Minibinder variants against a DUF6378 domain-containing protein

The target was a DUF6378 domain-containing protein from Pseudomonadota.

Target sequence: MKAHEILQAGIRHMQGRASTYDKPEGERSMPATVAAFNAITGHEMTAEQGWIFMALLKAVRSQQGEYSEDSYQDGAAYFALAGEQAAADRVDPDTNPRG

Starting binder sequence: NEIARNLNVSSLSKSDQQYLVDLVEMSVGLMEIYRFMNPGASKAELAEKEIGFAREIGKIAAKAIPGVSQKLVEKELLKRFEESANQ

Here is the predicted structure of the unmutated complex.
Amino acid sequence: MKAHEILQAGIRHMQGRASTYDKPEGERSMPATVAAFNAITGHEMTAEQGWIFMALLKAVRSQQGEYSEDSYQDGAAYFALAGEQAAADRVDPDTNPRG
Amino acid sequence: NEIARNLNVSSLSKSDQQYLVDLVEMSVGLMEIYRFMNPGASKAELAEKEIGFAREIGKIAAKAIPGVSQKLVEKELLKRFEESANQ
């Protein structure tokens, strides 16, 4: 599979979840998960870091057995989700009254 | 997918099944990070954290997708946490 085909597969995965990104359950998946983790463990993980971790986990999984294109496709998608979260976090509604 | 079968959600859409599979795998990975960062934690301390985390993730899953059993998600997570710890 060519590199652009891997990215296209990642786009299709995210497009199948496009309404999930814009819905509370999509945003609640990672923010709620890291919030629960932090509350239980006392750590201070952010949702962006959670998505980055998932991308890294897929990278590690890709090296732990037979070749699987899914690990690379999912890794690319998770890193893109991390970037979206990072951009969303820079729009701070608590300190930025938008005009 | 074995996670989707164990959660009894094979009748749900592929998108909903994939969300649940990802949520379970992510949760297992987060507990692997916790163990790595806390190598001195006793087995009892780890079990307490895993039980609490599995419960919270079960609530998240059941709230996100109608028809998902919170208890089945919790059970699957605890099983996989144990499997992860033995590897």

Every structure and every effect on binding described here was computed, not measured.

Round 1. With D22L in place, the target was predicted to be engaged worse than by the starting design. Binder D22, on helix 2, had made a salt bridge with target R17 and a hydrogen bond to target Y78. Leucine can make neither, and the variant could not be placed reliably. The starting design remained the parent sequence, the best so far and the base for the next swap.

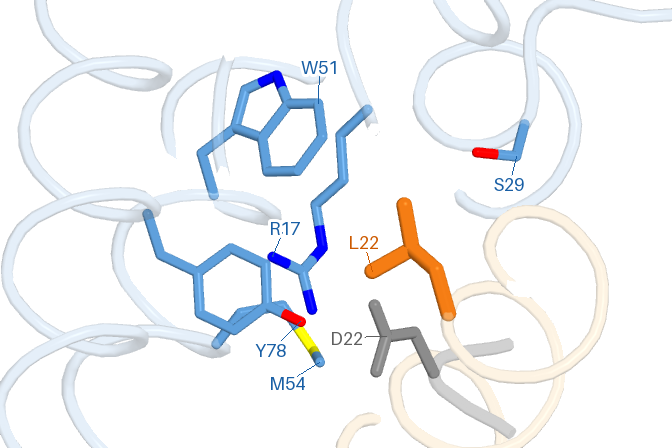
D22L near target R17, S29, W51, M54 and Y78, with the old side chain gray, the new one orange and target residues blue. These views use one predicted model apiece and draw its polar contacts as dashes; the text follows the consensus of the predictions, so the two can differ.

Round 2. Our model estimated that I57K greatly diminished binding. Binder I57, on helix 3, had rested against target T33, and with lysine no dependable binding arrangement emerged. Putting a charge into a packing site was a likely cause, and I57 stayed.

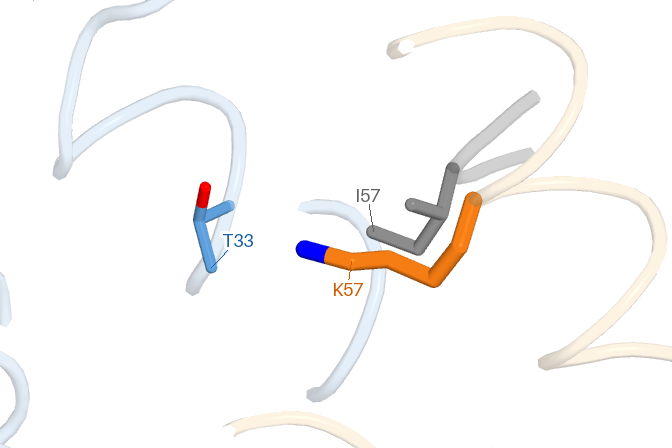
I57K beside target T33.

Round 3. Relative to the parent sequence, E32Y was expected to bind better. This helix 2 position lost its salt bridge with target R61, and the tyrosine found no lasting partner. Elsewhere, binder D22 gained packing against target M54, and binder M26 against target G50 and F53, so the benefit may have been indirect. E32Y was carried forward.

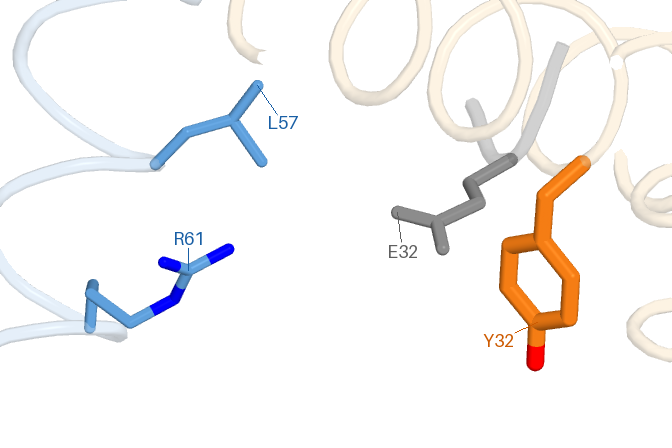
E32Y with target L57 and R61.

Round 4. With D16W+L30I in place, predicted engagement was far worse than with the parent sequence. On helix 2, binder D16 had only grazed target T20, whereas tryptophan lay against target R17. Binder I30 kept leucine's partners, target F37, M45 and F53. Either the bulky tryptophan or isoleucine's different branching could have been responsible, and both were dropped.

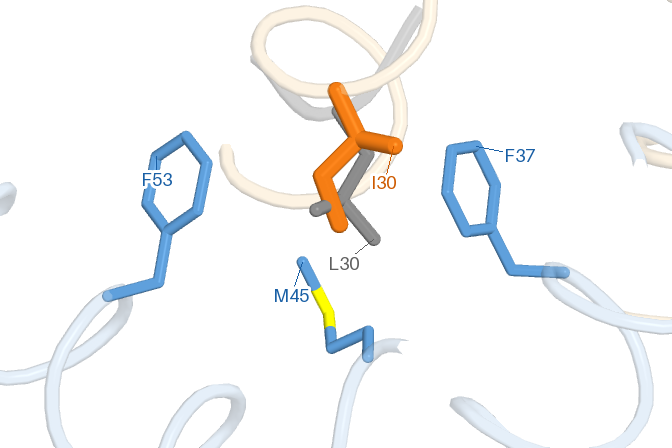
L30I against target F37, M45 and F53.

Round 5. Our model estimated that L30F diminished binding. The ring kept leucine's contacts and also reached target T33, V34 and G50. However, binder M26 lost target G50 and F53, and binder Y19 lost target Y21. The larger side chain seemed to gain at its neighbors' expense, and L30 stayed.

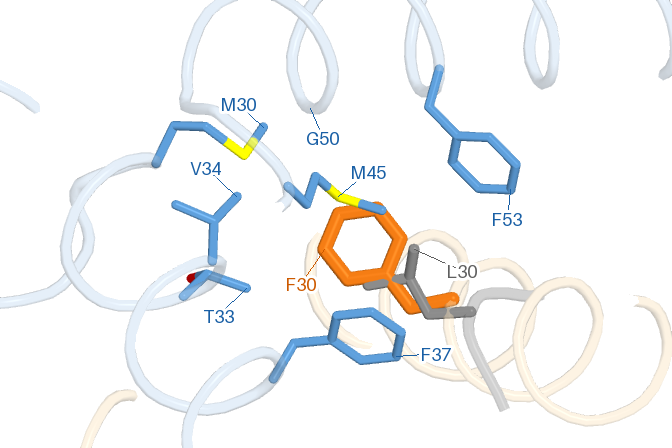
L30F among target M30, T33, V34, F37, M45, G50 and F53.

Round 6. Relative to the parent sequence, E25D was expected to bind about the same. Binder E25, on helix 2, paired with target R61 in this parent, and the shorter acid preserved that salt bridge. Binder D22 lost its bridge to target R17 at no evident net cost. The swap was not kept.

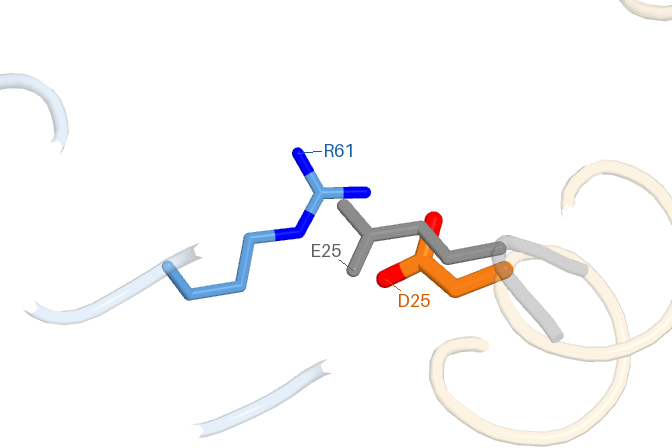
E25D beside target R61.

Round 7. With D22T in place, the target was predicted to be engaged worse than by the parent sequence. Although close to the like charge of target D74, the aspartate had bridged to target R17 and K58 and hydrogen-bonded to target Y78. Threonine offered only a hydrogen bond to target R17. The binder shifted, its E25 losing target R61 and its M26 losing target G50 and F53. Together with D22L, this suggested that the negative charge mattered, and D22 stayed.

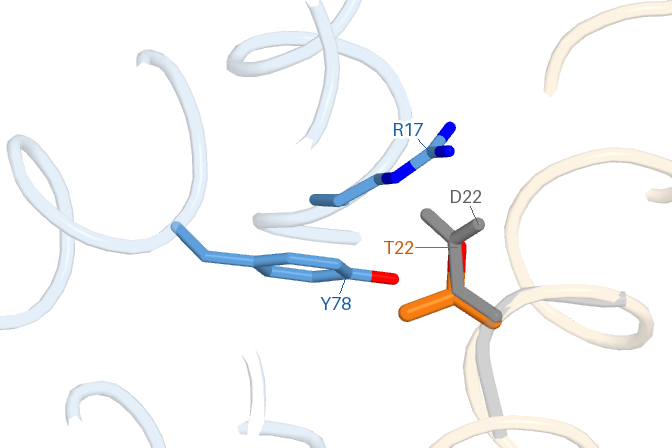
D22T near target R17 and Y78, with the old binder laid onto the new pose.

Round 8. Our model estimated that M26Q boosted binding. The methionine, on helix 2, had packed against target M30, T33, G50, F53 and M54. Glutamine lay against target M30, W51 and M54 and hydrogen-bonded to target S29 and the backbone of target M30. The binder shifted, its L30 gaining target T33 and V34 while its D22 lost target M54 and K58. An amide plausibly suited this site by satisfying polar groups while still packing. M26Q joined E32Y in the parent sequence.

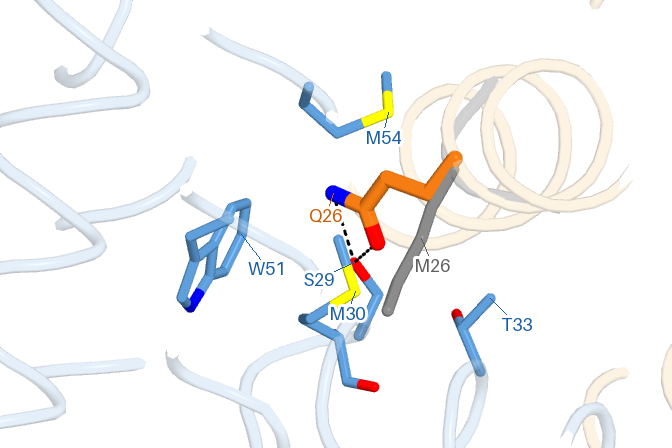
M26Q among target S29, M30, T33, W51 and M54, with the old binder laid onto the new pose.

Round 9. Relative to the parent sequence, S27T+Y34Q was expected to bind far worse. On helix 2, binder position 27 only brushed target T33 either way. Binder Y34 had packed against target F37, T41 and H43; glutamine kept the first two and hydrogen-bonded to the third. Losing the aromatic surface may have hurt, but neither swap was tested alone, and neither was kept.

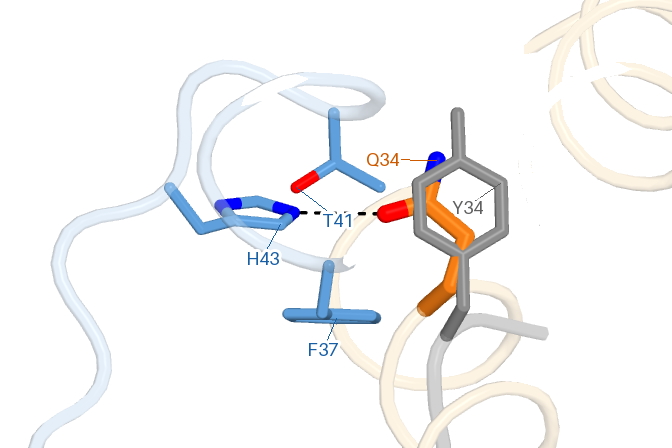
Y34Q with target F37, T41 and H43.

Round 10. With Y19Q+L30S in place, modelled engagement fell far below that of the parent sequence. Binder Y19 had leaned on target S29, and binder L30 on target T33, V34, F37 and M45. The variant had no trustworthy placement. Both swaps removed nonpolar surface from helix 2, though their effects could not be separated, and the pair was discarded.

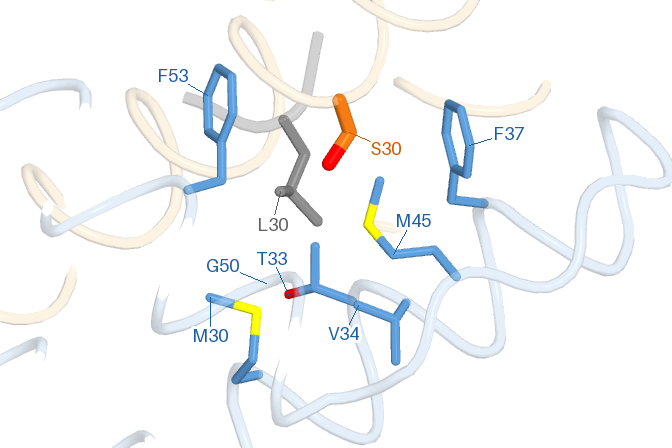
L30S near target M30, T33, V34, F37, M45, G50 and F53.

Round 11. Our model estimated that A47K left binding essentially unchanged. Neither side chain at this helix 3 position held a contact with the target, which probably explained the tolerance for a new charge. A47 stayed.

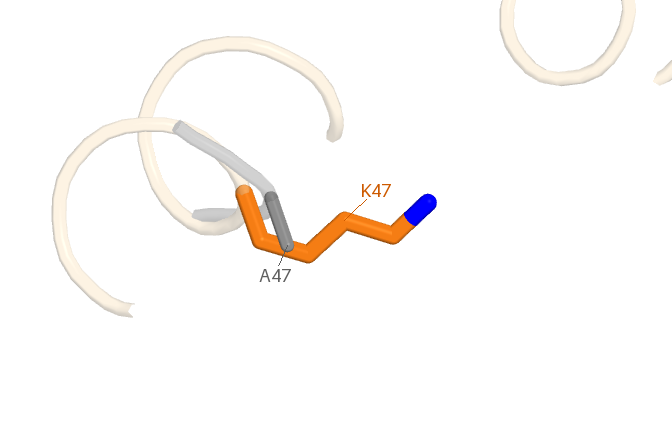
A47K, with no target residue close enough to draw.

Round 12. Relative to the parent sequence, I33F was expected to bind about equally well. Binder I33, on helix 2, had touched target F53 and L57, whereas phenylalanine touched target F37, M45 and F53. Binder Y32 gained target F53 while binder M37 lost target H43. The exchanges appeared to balance, and I33 stayed.

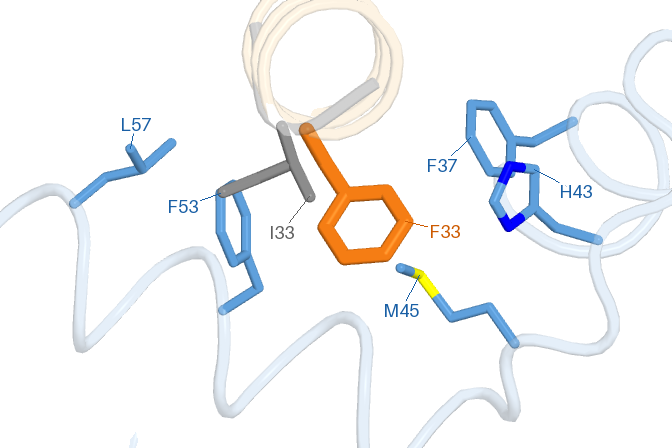
I33F among target F37, H43, M45, F53 and L57.

Round 13. With L30Y in place, the target was predicted to be engaged far worse than by the parent sequence. Tyrosine kept leucine's partners, added target M30, G50 and M54, and hydrogen-bonded to the backbone of target G50. Yet binder Q26, I33 and I57 lost target W51, L57 and A36, respectively. As with L30F, a ring may have crowded the site, and L30 stayed.

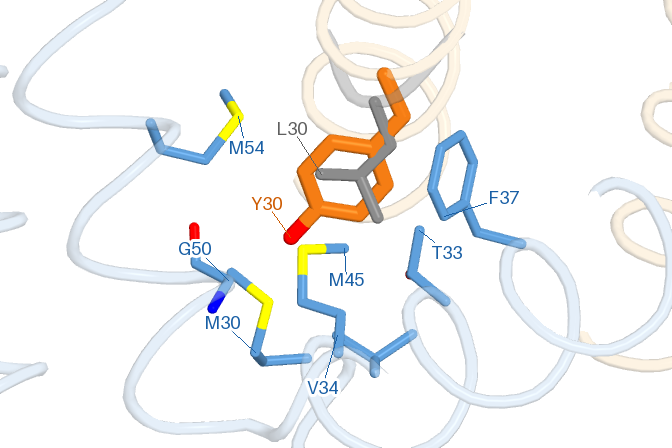
L30Y among target M30, T33, V34, F37, M45, G50 and M54.

Round 14. Our model estimated that I33V made little difference to binding. The shorter valine held on to target F53 but no longer reached target L57. Taken with I33F, this suggested a position tolerant of different hydrophobic sizes. The parent sequence was unchanged.

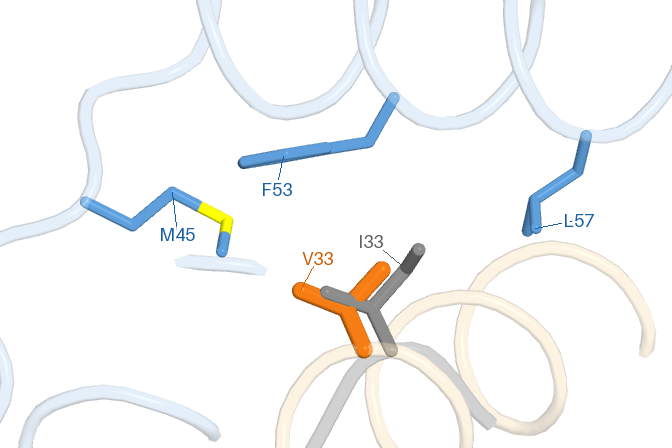
I33V near target M45, F53 and L57.

Round 15. Relative to the parent sequence, Y32E+N38H was expected to bind better. Binder Y32, by then resting on target L57, reverted to glutamate and regained the salt bridge with target R61. In the loop after helix 2, binder N38 had scarcely reached target H43, whereas histidine hydrogen-bonded to it. Binder Q87 also gained a hydrogen bond to target R61. These polar links may have helped, but neither swap could be credited alone. Both were carried forward with M26Q.

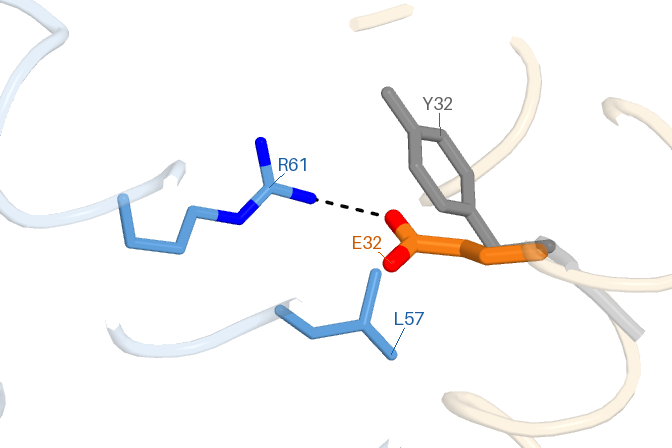
Y32E with target L57 and R61.

Round 16. With F36M in place, the target was predicted to be engaged about as well as by the parent sequence. Binder F36, on helix 2, had no persistent partner, and methionine merely skimmed target L57. The position appeared peripheral, and F36 stayed.

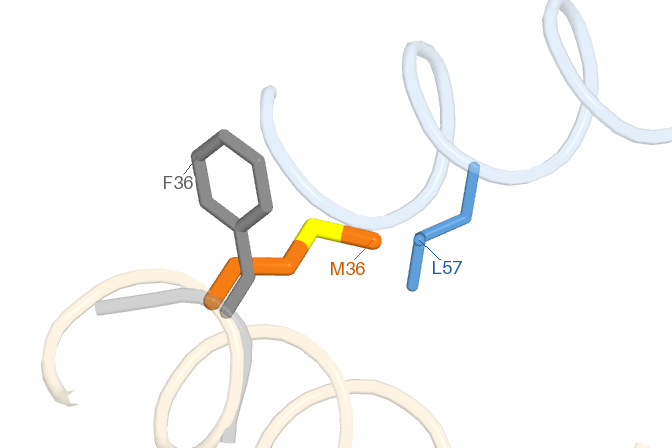
F36M near target L57.

Round 17. Our model estimated that I57Y+Q87E sharply diminished binding. Binder Y57 kept isoleucine's packing against target T33 and A36 and hydrogen-bonded to the backbone of target T33. At the binder's C-terminus, E87 turned the hydrogen bond with target R61 into a salt bridge. However, binder L23 lost target S29, binder Y34 lost target H43, and binder K49 lost its hydrogen bond to the backbone of target I40. Tyrosine's bulk might have disturbed the fit, but the swaps were not separated. Both were dropped.

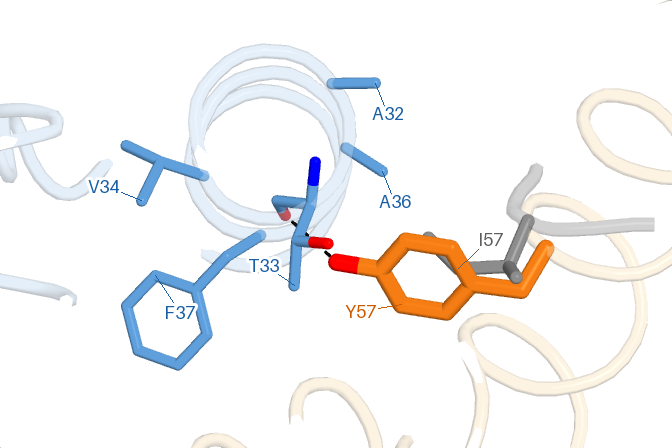
I57Y among target A32, T33, V34, A36 and F37.

Round 18. Relative to the parent sequence, A64W was expected to bind about the same. Binder A64, on helix 3, had faint contact with target K23. Tryptophan lay against target E25 and G26, and binder Q18 gained target R17. The contacts did not explain why this added packing brought no gain, and A64 stayed.

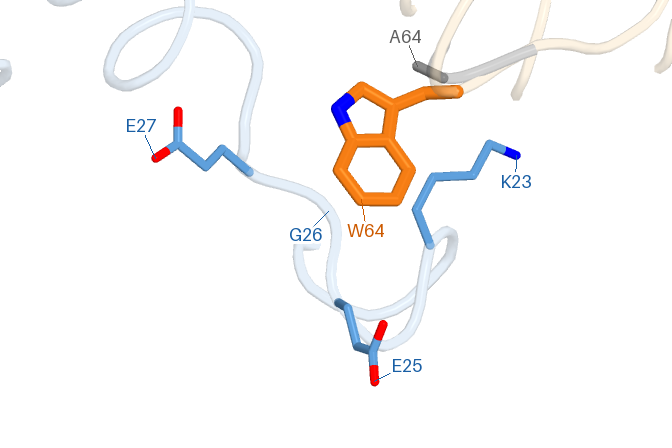
A64W near target K23, E25, G26 and E27.

The best design came from round 15. It differed from the start by M26Q+N38H, was predicted to bind far better, and had a confidently modelled interface.

Final binder sequence: NEIARNLNVSSLSKSDQQYLVDLVEQSVGLMEIYRFMHPGASKAELAEKEIGFAREIGKIAAKAIPGVSQKLVEKELLKRFEESANQ

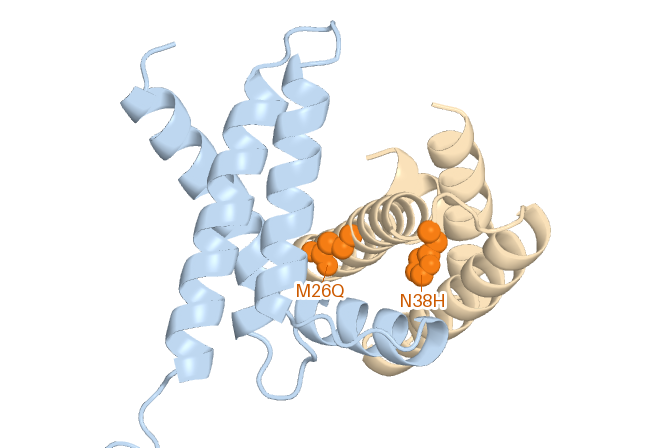
The final complex, with the target pale blue, the binder pale orange and side chains that differ from the start as orange spheres.

Overall, the predictions favored a closely fitted hydrophobic center with polar partners around it. Binder L30, against target T33, V34, F37 and M45, fared better than either aromatic replacement. Binder Y34, F53 and I57 extended that packing across target T33, A36, F37, I40 and T41, while binder position 33 accepted valine, isoleucine or phenylalanine.

Among polar side chains, the predictions favored glutamine at binder position 26, near target S29 and M30, and aspartate at binder position 22, near target R17. Binder E32 and H38, facing target R61 and H43, were supported only as a pair, and tyrosine had outranked E32 in an earlier background. The swaps at binder positions 25, 36, 47 and 64 made little difference.

The predictions argued against rings at binder position 30, neutral replacements for binder D22, and lysine at binder position 57. L30I, L30S, Y34Q and I57Y also warranted caution, though each was tried only alongside another swap. Extra contacts at one side chain were a poor guide when its neighbors lost theirs.